The target was UPF0147 protein EU549_02265, from Archaea.

Target sequence: MPTEEGQDDNEGNKEYLDSDDDEEYDDDEYDDDEYDDEIDPEETIQQIIQLLAQVCNNSSVPRNIRRAADDAIRILESEKGTPAHKASNAISILDEISQDPNCPLYARTKIWNTVSLLETIQD

Starting binder sequence: SDERRKRLYKLAYQLQYQLPELMKQNKGGGGDDDEEIREVIEELLEIIDRLAKLLRKMEKKEQ

The predicted pose of the binder on its target:
């Protein structure tokens, strides 16, 4: 059984993650050799868009917060700019709205998650 | 950069401040009917771990 559902250290690598629990696609299993192999920021962007869509589609979230999440999605879907530039712009929007006292905790947590993922994207 | 590092520390403080409050709320749920709070706690822990890794990488770069 290659997977345990322990909710601990799944972060180091993606080998347990989504499709086949312990897959390493064509990449090596080395965790920091990927600096020369590109880490595909588009895969991370798609993950972020999925998280933001959960905020946009939740009618219990105040409208201004849903709007900010949508604006961030549009930036990330744009073909204009590098992934790092798009991430920087999205962070500006999301960090500000994450401090809104009207933001419910579940939405704030999603936004914090997306900001932390955006911070992994750099040129 | 210093601004990015400060932003990451600020976010980490916010999450670490929130986590004990949620654990208090979940502690009373021995019957385990409060799945929503558990899911938030799991997501917060994942985010905190990611931020810790980012901060360690930035410390090595600045040295």
């Amino acid at each position: 059984m290659p997977t345990e559902e322990g909710q601990d250290d799944n972060e180091g690598n993606k080998e347990y993650l989504d499709s086949d629990d312990d897959e390493e696609y064509d990449d090596d299993e080395y965790d920091d050799d990927e600096y020369d192999d590109e880490i595909d920021p588009e895969e991370t962007i798609q993950q972020i868009i999925q998280l933001l869509a959960q905020v946009c589609n939740n009618s219990s979230v105040p409208r201004n917060i849903r709007r900010a999440a949508d604006d961030a999605i549009r930036i990330l879907e744009s073909e204009k700019g590098t992934p790092a530039h798009k991430a920087s712009n999205a962070i500006s929007i999301l960090d500000e709205i994450s401090q809104d006292p009207n933001c419910p905790l579940y939405a704030r947590t999603k936004i914090w998650n997306t900001v932390s993922l955006l911070e992994t994207i750099q040129d | 950069s210093d601004e990015r590092r400060k932003r990451l520390y600020k976010l980490a403080y916010q999450l670490q401040y929130q986590l004990p409050e949620l654990m208090k709320q979940n502690k009373g749920g021995g019957g385990d009917d409060d799945e929503e709070i558990r899911e938030v706690i799991e997501e917060l822990l994942e985010i905190i771990d990611r931020l810790a890794k980012l901060l360690r990488k930035m410390e090595k770069k600045e040295q």

All structures, and all gains, losses and unchanged outcomes, were computed rather than measured.

The first variant changed Q to D at position 14, in the binder's first helix, and left predicted binding about the same. Both side chains lay against target W112, so this contact seemed to tolerate a shorter, acidic residue. The starting design remained the parent, the best design so far and the basis for the next edit.

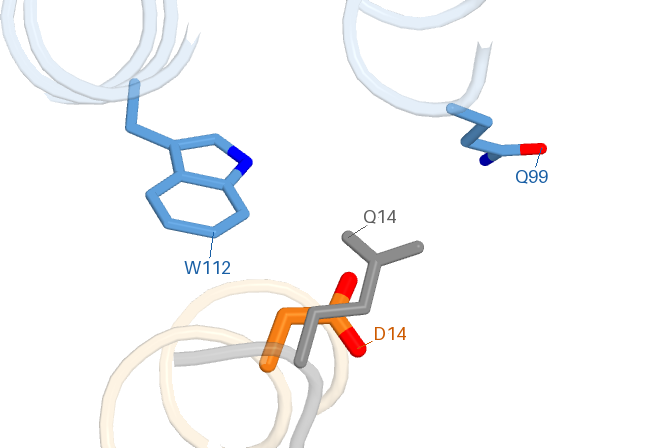
Q to D at binder position 14, with the old side chain in gray, the new one in orange, and target Q99 and W112 in blue. In every panel, a dashed line is a polar contact in that particular model; only those that persist from model to model count as bonds in the text.

Changing I to T at position 47, in the second helix, made little difference to predicted binding. Threonine kept isoleucine's contacts with target W112 and N113 and added a hydrogen bond to N113. The binder shifted, its E43 settling against target K110 and its L51 leaving target S116. These gains and losses may have cancelled out, and the edit was not kept.

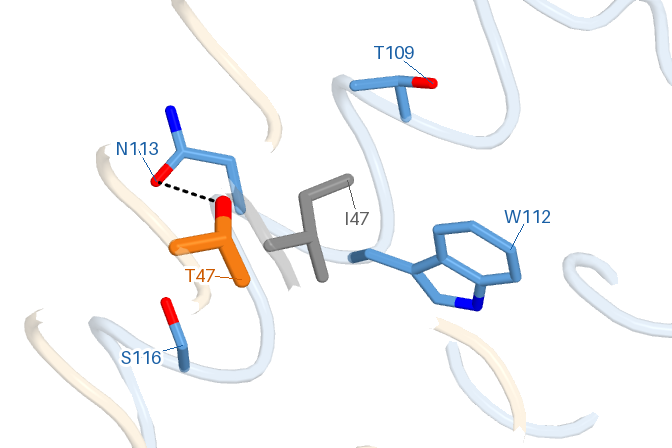
I to T at binder position 47, with target T109, W112, N113 and S116.

The edit of K to R at position 10, in the first helix, was predicted to boost binding. Lysine had only grazed target Q99, whereas arginine formed a salt bridge with target D95, and binder R7 also came to rest against D95. Arginine's broad guanidinium group probably reached this carboxylate more easily. This variant became the parent.

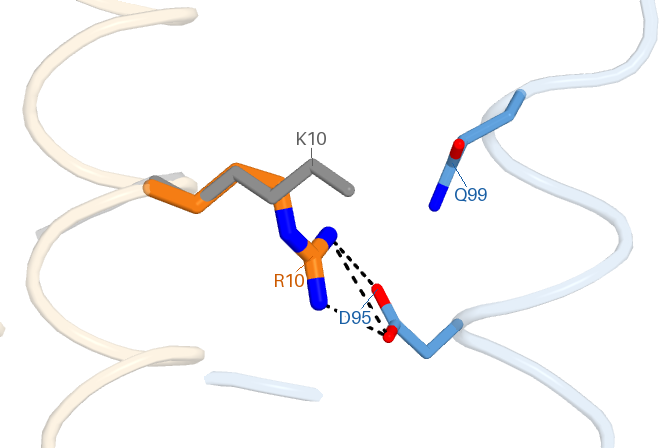
K to R at binder position 10, with target D95 and Q99.

With E to W at position 43 and R to H at position 50, the modelled interface deteriorated sharply. In the parent, E43 made a salt bridge with target K110 and a hydrogen bond to target N113, while R50 hydrogen-bonded to target N113 and S116. The variant could not be placed reliably. Rings may have been poor substitutes for these flexible, charged side chains, though their separate effects were unresolved. Both edits were dropped.

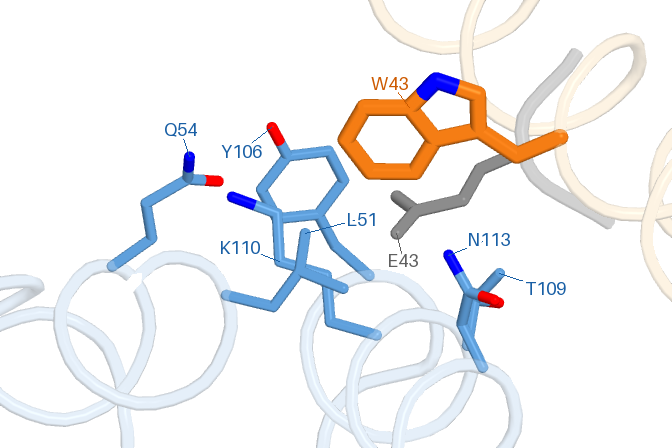
E to W at binder position 43, with target residues including Y106, T109, K110 and N113.

Changing R to S at position 4 was predicted to diminish binding greatly. From the start of the first helix, arginine had held target E119 through both a salt bridge and a hydrogen bond to its backbone. Serine is uncharged and was probably too short to replace either, and no dependable binding arrangement emerged. The parent kept R4.

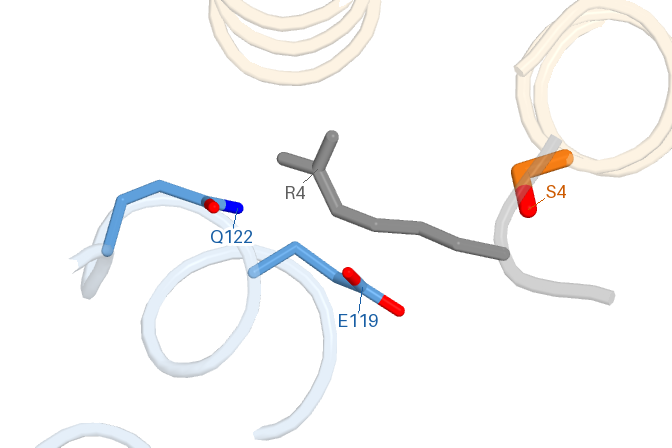
R to S at binder position 4, overlaid on the parent's pose, with target E119 and Q122.

The next variant combined V to H at position 40 with L to W at position 54, and the modelled interface deteriorated severely. Histidine retained valine's contacts with target L105 and T109, reached Y106 and hydrogen-bonded to T109. Tryptophan stayed on target E119 but lost leucine's contact with T120. Binder R4 also lost its hydrogen bond to the target E119 backbone, and binder L22 left target L105. Extra bulk on the second helix may have unseated the first. Neither edit was retained.

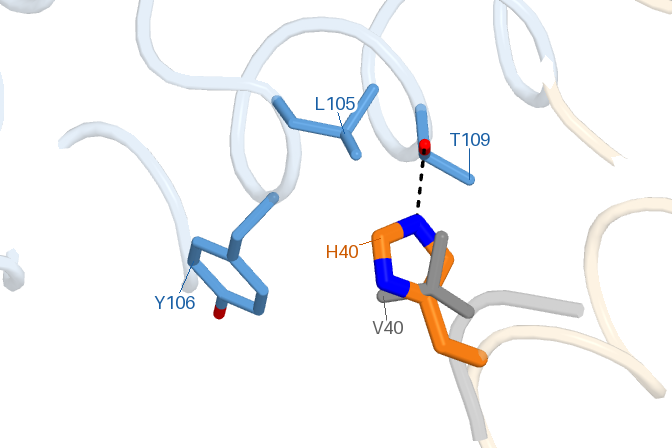
V to H at binder position 40, with target L105, Y106 and T109.

Together, L to K at position 15 and L to M at position 54 were predicted to diminish binding substantially. Like the leucines before them, K15 touched target W112 and M54 touched target E119 and T120. Binder R7 lost contact with target D95, but that hardly explained so large a drop. Placing a charge in a hydrophobic patch was one possible cost, although methionine could have contributed. The parent stood.

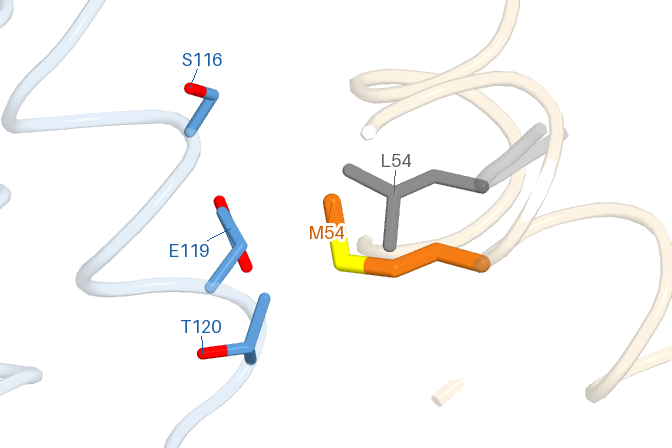
L to M at binder position 54, with target S116, E119 and T120.

After the edit of L to Q at position 45, predicted binding held roughly level. Neither residue made lasting contact with the target, which probably explained why this second-helix site accepted a polar side chain. The edit was not carried forward.

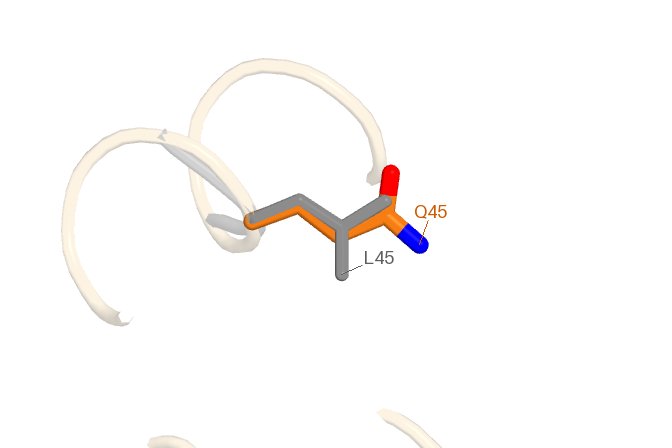
L to Q at binder position 45, with no target residue near enough to draw.

Pairing L to H at position 15 with L to Q at position 22 made the modelled interface deteriorate markedly. The leucines had covered target W112 and L105, respectively, and the variant's position on the target was uncertain. More polar side chains likely suited these hydrophobic partners poorly, but neither edit was tested alone. Both were discarded.

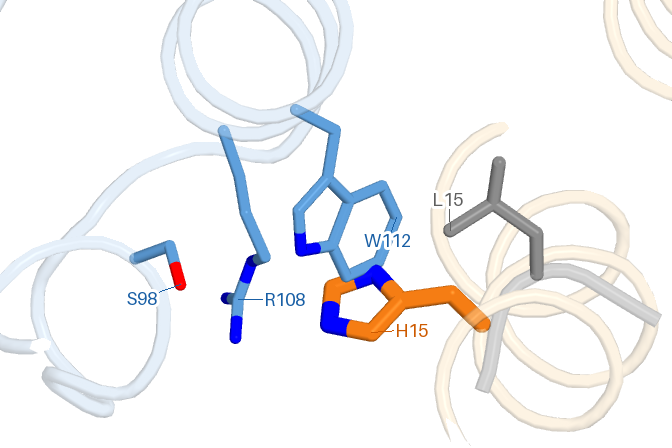
L to H at binder position 15, overlaid on the parent's pose, with target S98, R108 and W112.

The edit of I to Y at position 47 was predicted to diminish binding steeply. Tyrosine still touched target W112 and N113, and both it and binder L54 gained contact with target S116. However, binder L15 came off target W112, and binder E43 lost its packing against target T109 and N113. The large ring appeared to crowd the middle of the interface at its neighbours' expense. The parent was unchanged.

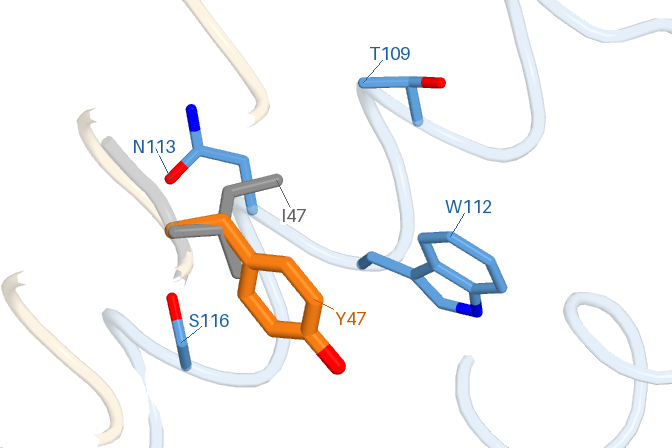
I to Y at binder position 47, with target T109, W112, N113 and S116.

When L to M at position 8 was combined with V to I at position 40, the modelled interface deteriorated greatly. Binder L8 had rested on target E119, and binder V40 on target L105 and T109. The variant gave no trustworthy placement, so its contacts could not explain why two conservative edits cost so much. Neither was adopted.

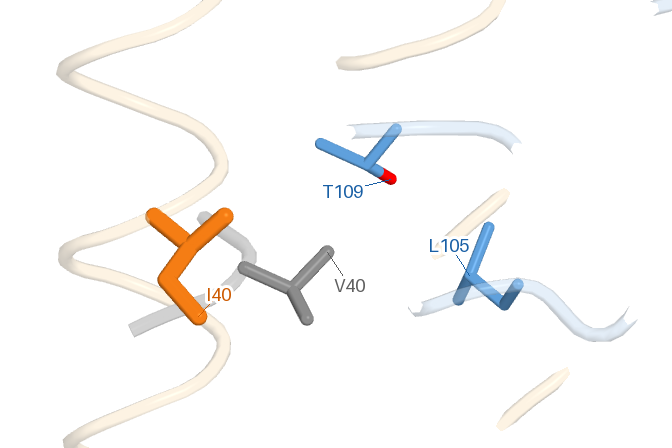
V to I at binder position 40, overlaid on the parent's pose, with target L105 and T109.

Changing M to Q at position 23 had no appreciable effect on predicted binding. This first-helix position had no consistent partner on the target before or after, so there was presumably little to gain or lose. The parent kept methionine.

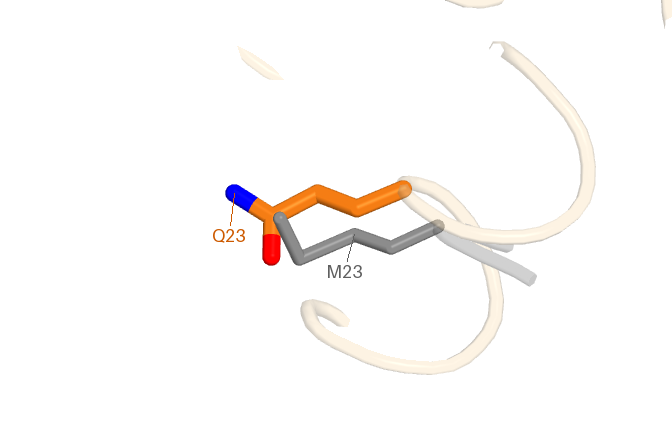
M to Q at binder position 23, with no target residue close enough to show.

The single edit of R to Y at position 50 was predicted to diminish binding severely. Arginine had hydrogen-bonded to target N113 and S116 while lying along S116, L117 and T120. With tyrosine, the binder found no well-defined seat. A rigid ring probably could not supply the same reach and hydrogen bonding, a reading consistent with the earlier variant that carried histidine here. R50 stayed.

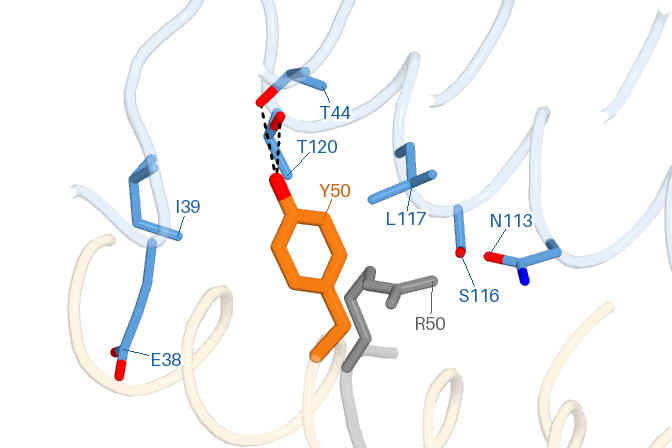
R to Y at binder position 50, with target residues including N113, S116, L117 and T120.

With I to T at position 47 and L to I at position 55, the modelled interface improved. Threonine again kept the packing against target W112 and N113 and added a hydrogen bond to N113. Position 55 made no persistent target contact with either side chain, and binder V40 lost its contact with target L105. A small hydroxyl-bearing residue plausibly suited the neighbouring asparagine, but T47 alone had been neutral before R10 was present, so the gain could not be assigned to either edit. Both passed into the new parent.

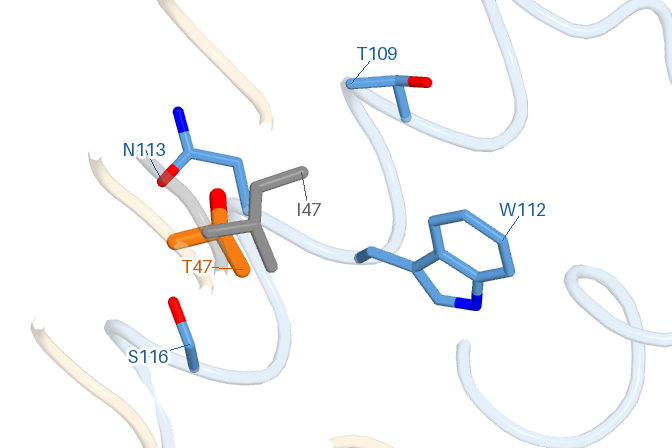
I to T at binder position 47, with target T109, W112, N113 and S116.

The edits of Q to E at position 18 and Q to E at position 25 were together predicted to diminish binding sharply. Binder Q18 had lain against target L105 and W112, while Q25 had no regular partner. The variant could not be positioned with confidence. A charge beside those hydrophobic residues, or repulsion from an already acidic target, might have been responsible. Both glutamines were retained.

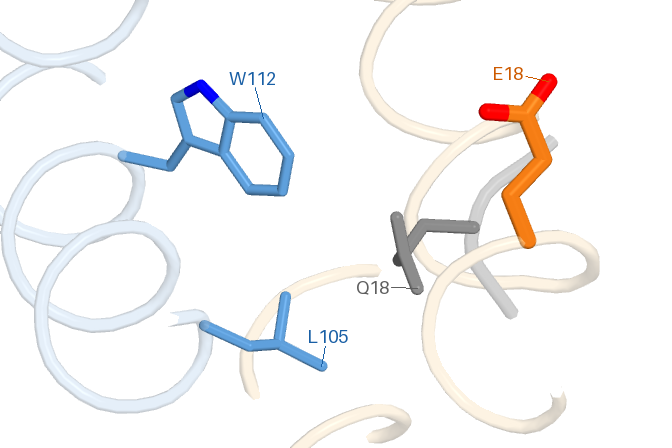
Q to E at binder position 18, overlaid on the parent's pose, with target L105 and W112.

Changing K to R at position 53, in the second helix, left predicted binding essentially unchanged. Lysine had made no stable contact, while arginine leaned on target Y35, away from the main binding site. That contact apparently added little, and the edit was set aside.

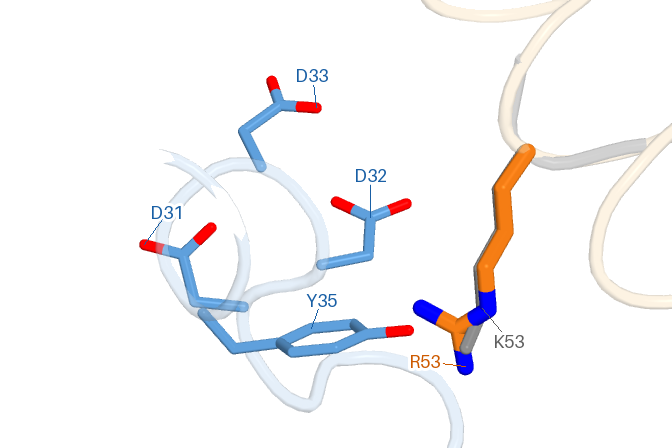
K to R at binder position 53, with target D31, D32, D33 and Y35.

With V to I at position 40 alone, the modelled interface was about as favorable as the parent's. Isoleucine kept valine's contacts with target Y106 and T109 and reached L105, but the binder shifted and its Q18 left target W112. This tolerance cast suspicion on M8, or on the combination, in the earlier paired variant, although the parents differed. The edit was not kept.

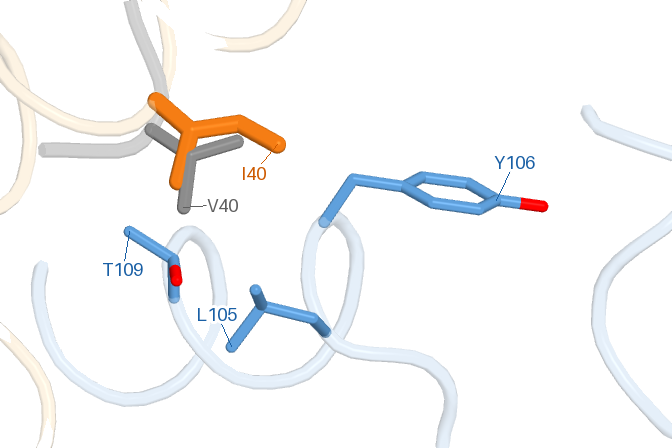
V to I at binder position 40, with target L105, Y106 and T109.

The best design overall carried K to R at position 10, I to T at position 47 and L to I at position 55. Its interface was modelled with confidence, and it was predicted to bind far better than the starting design.

Final binder sequence: SDERRKRLYRLAYQLQYQLPELMKQNKGGGGDDDEEIREVIEELLETIDRLAKLIRKMEKKEQ

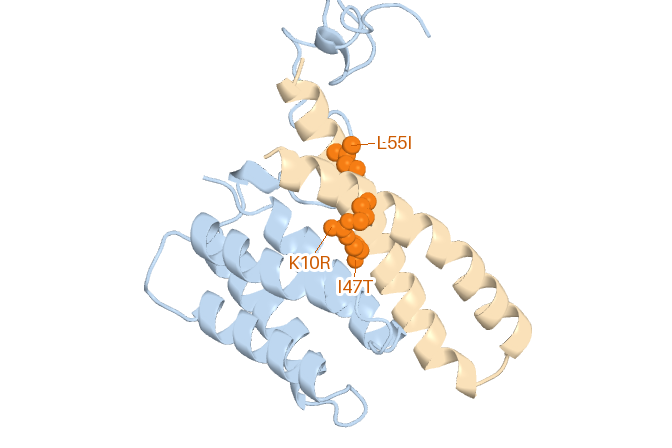
The whole final complex, with the target in pale blue, the binder in pale orange and the side chains that differ from the start as orange spheres.

Against this target, the predictions favored a first helix with arginines facing acidic residues: binder R4 and R7 at target E119, and binder R10 at target D95. Farther along, they favored uncharged cover for target W112 and L105, supplied by binder L15, Q18 and L22.

On the second helix, they favored E43 for target K110 and N113, a compact threonine or isoleucine at position 47 against target W112 and N113, and a long, hydrogen-bonding R50 for target N113 and S116. Aliphatic side chains surrounded this polar centre: valine or isoleucine at position 40 on target Y106 and T109, and leucines at 44, 51 and 54 along the target helix from T109 to T120.

The clearest things to avoid were serine at binder position 4 and tyrosine at 47 or 50. Paired edits also argued, less directly, against polar residues at 15 and 22, acids at 18 and 25, rings at 40, 43 and 54, and methionine at 8 or 54. Single edits away from the interface changed little, and added contacts often brought no predicted benefit when they displaced existing ones.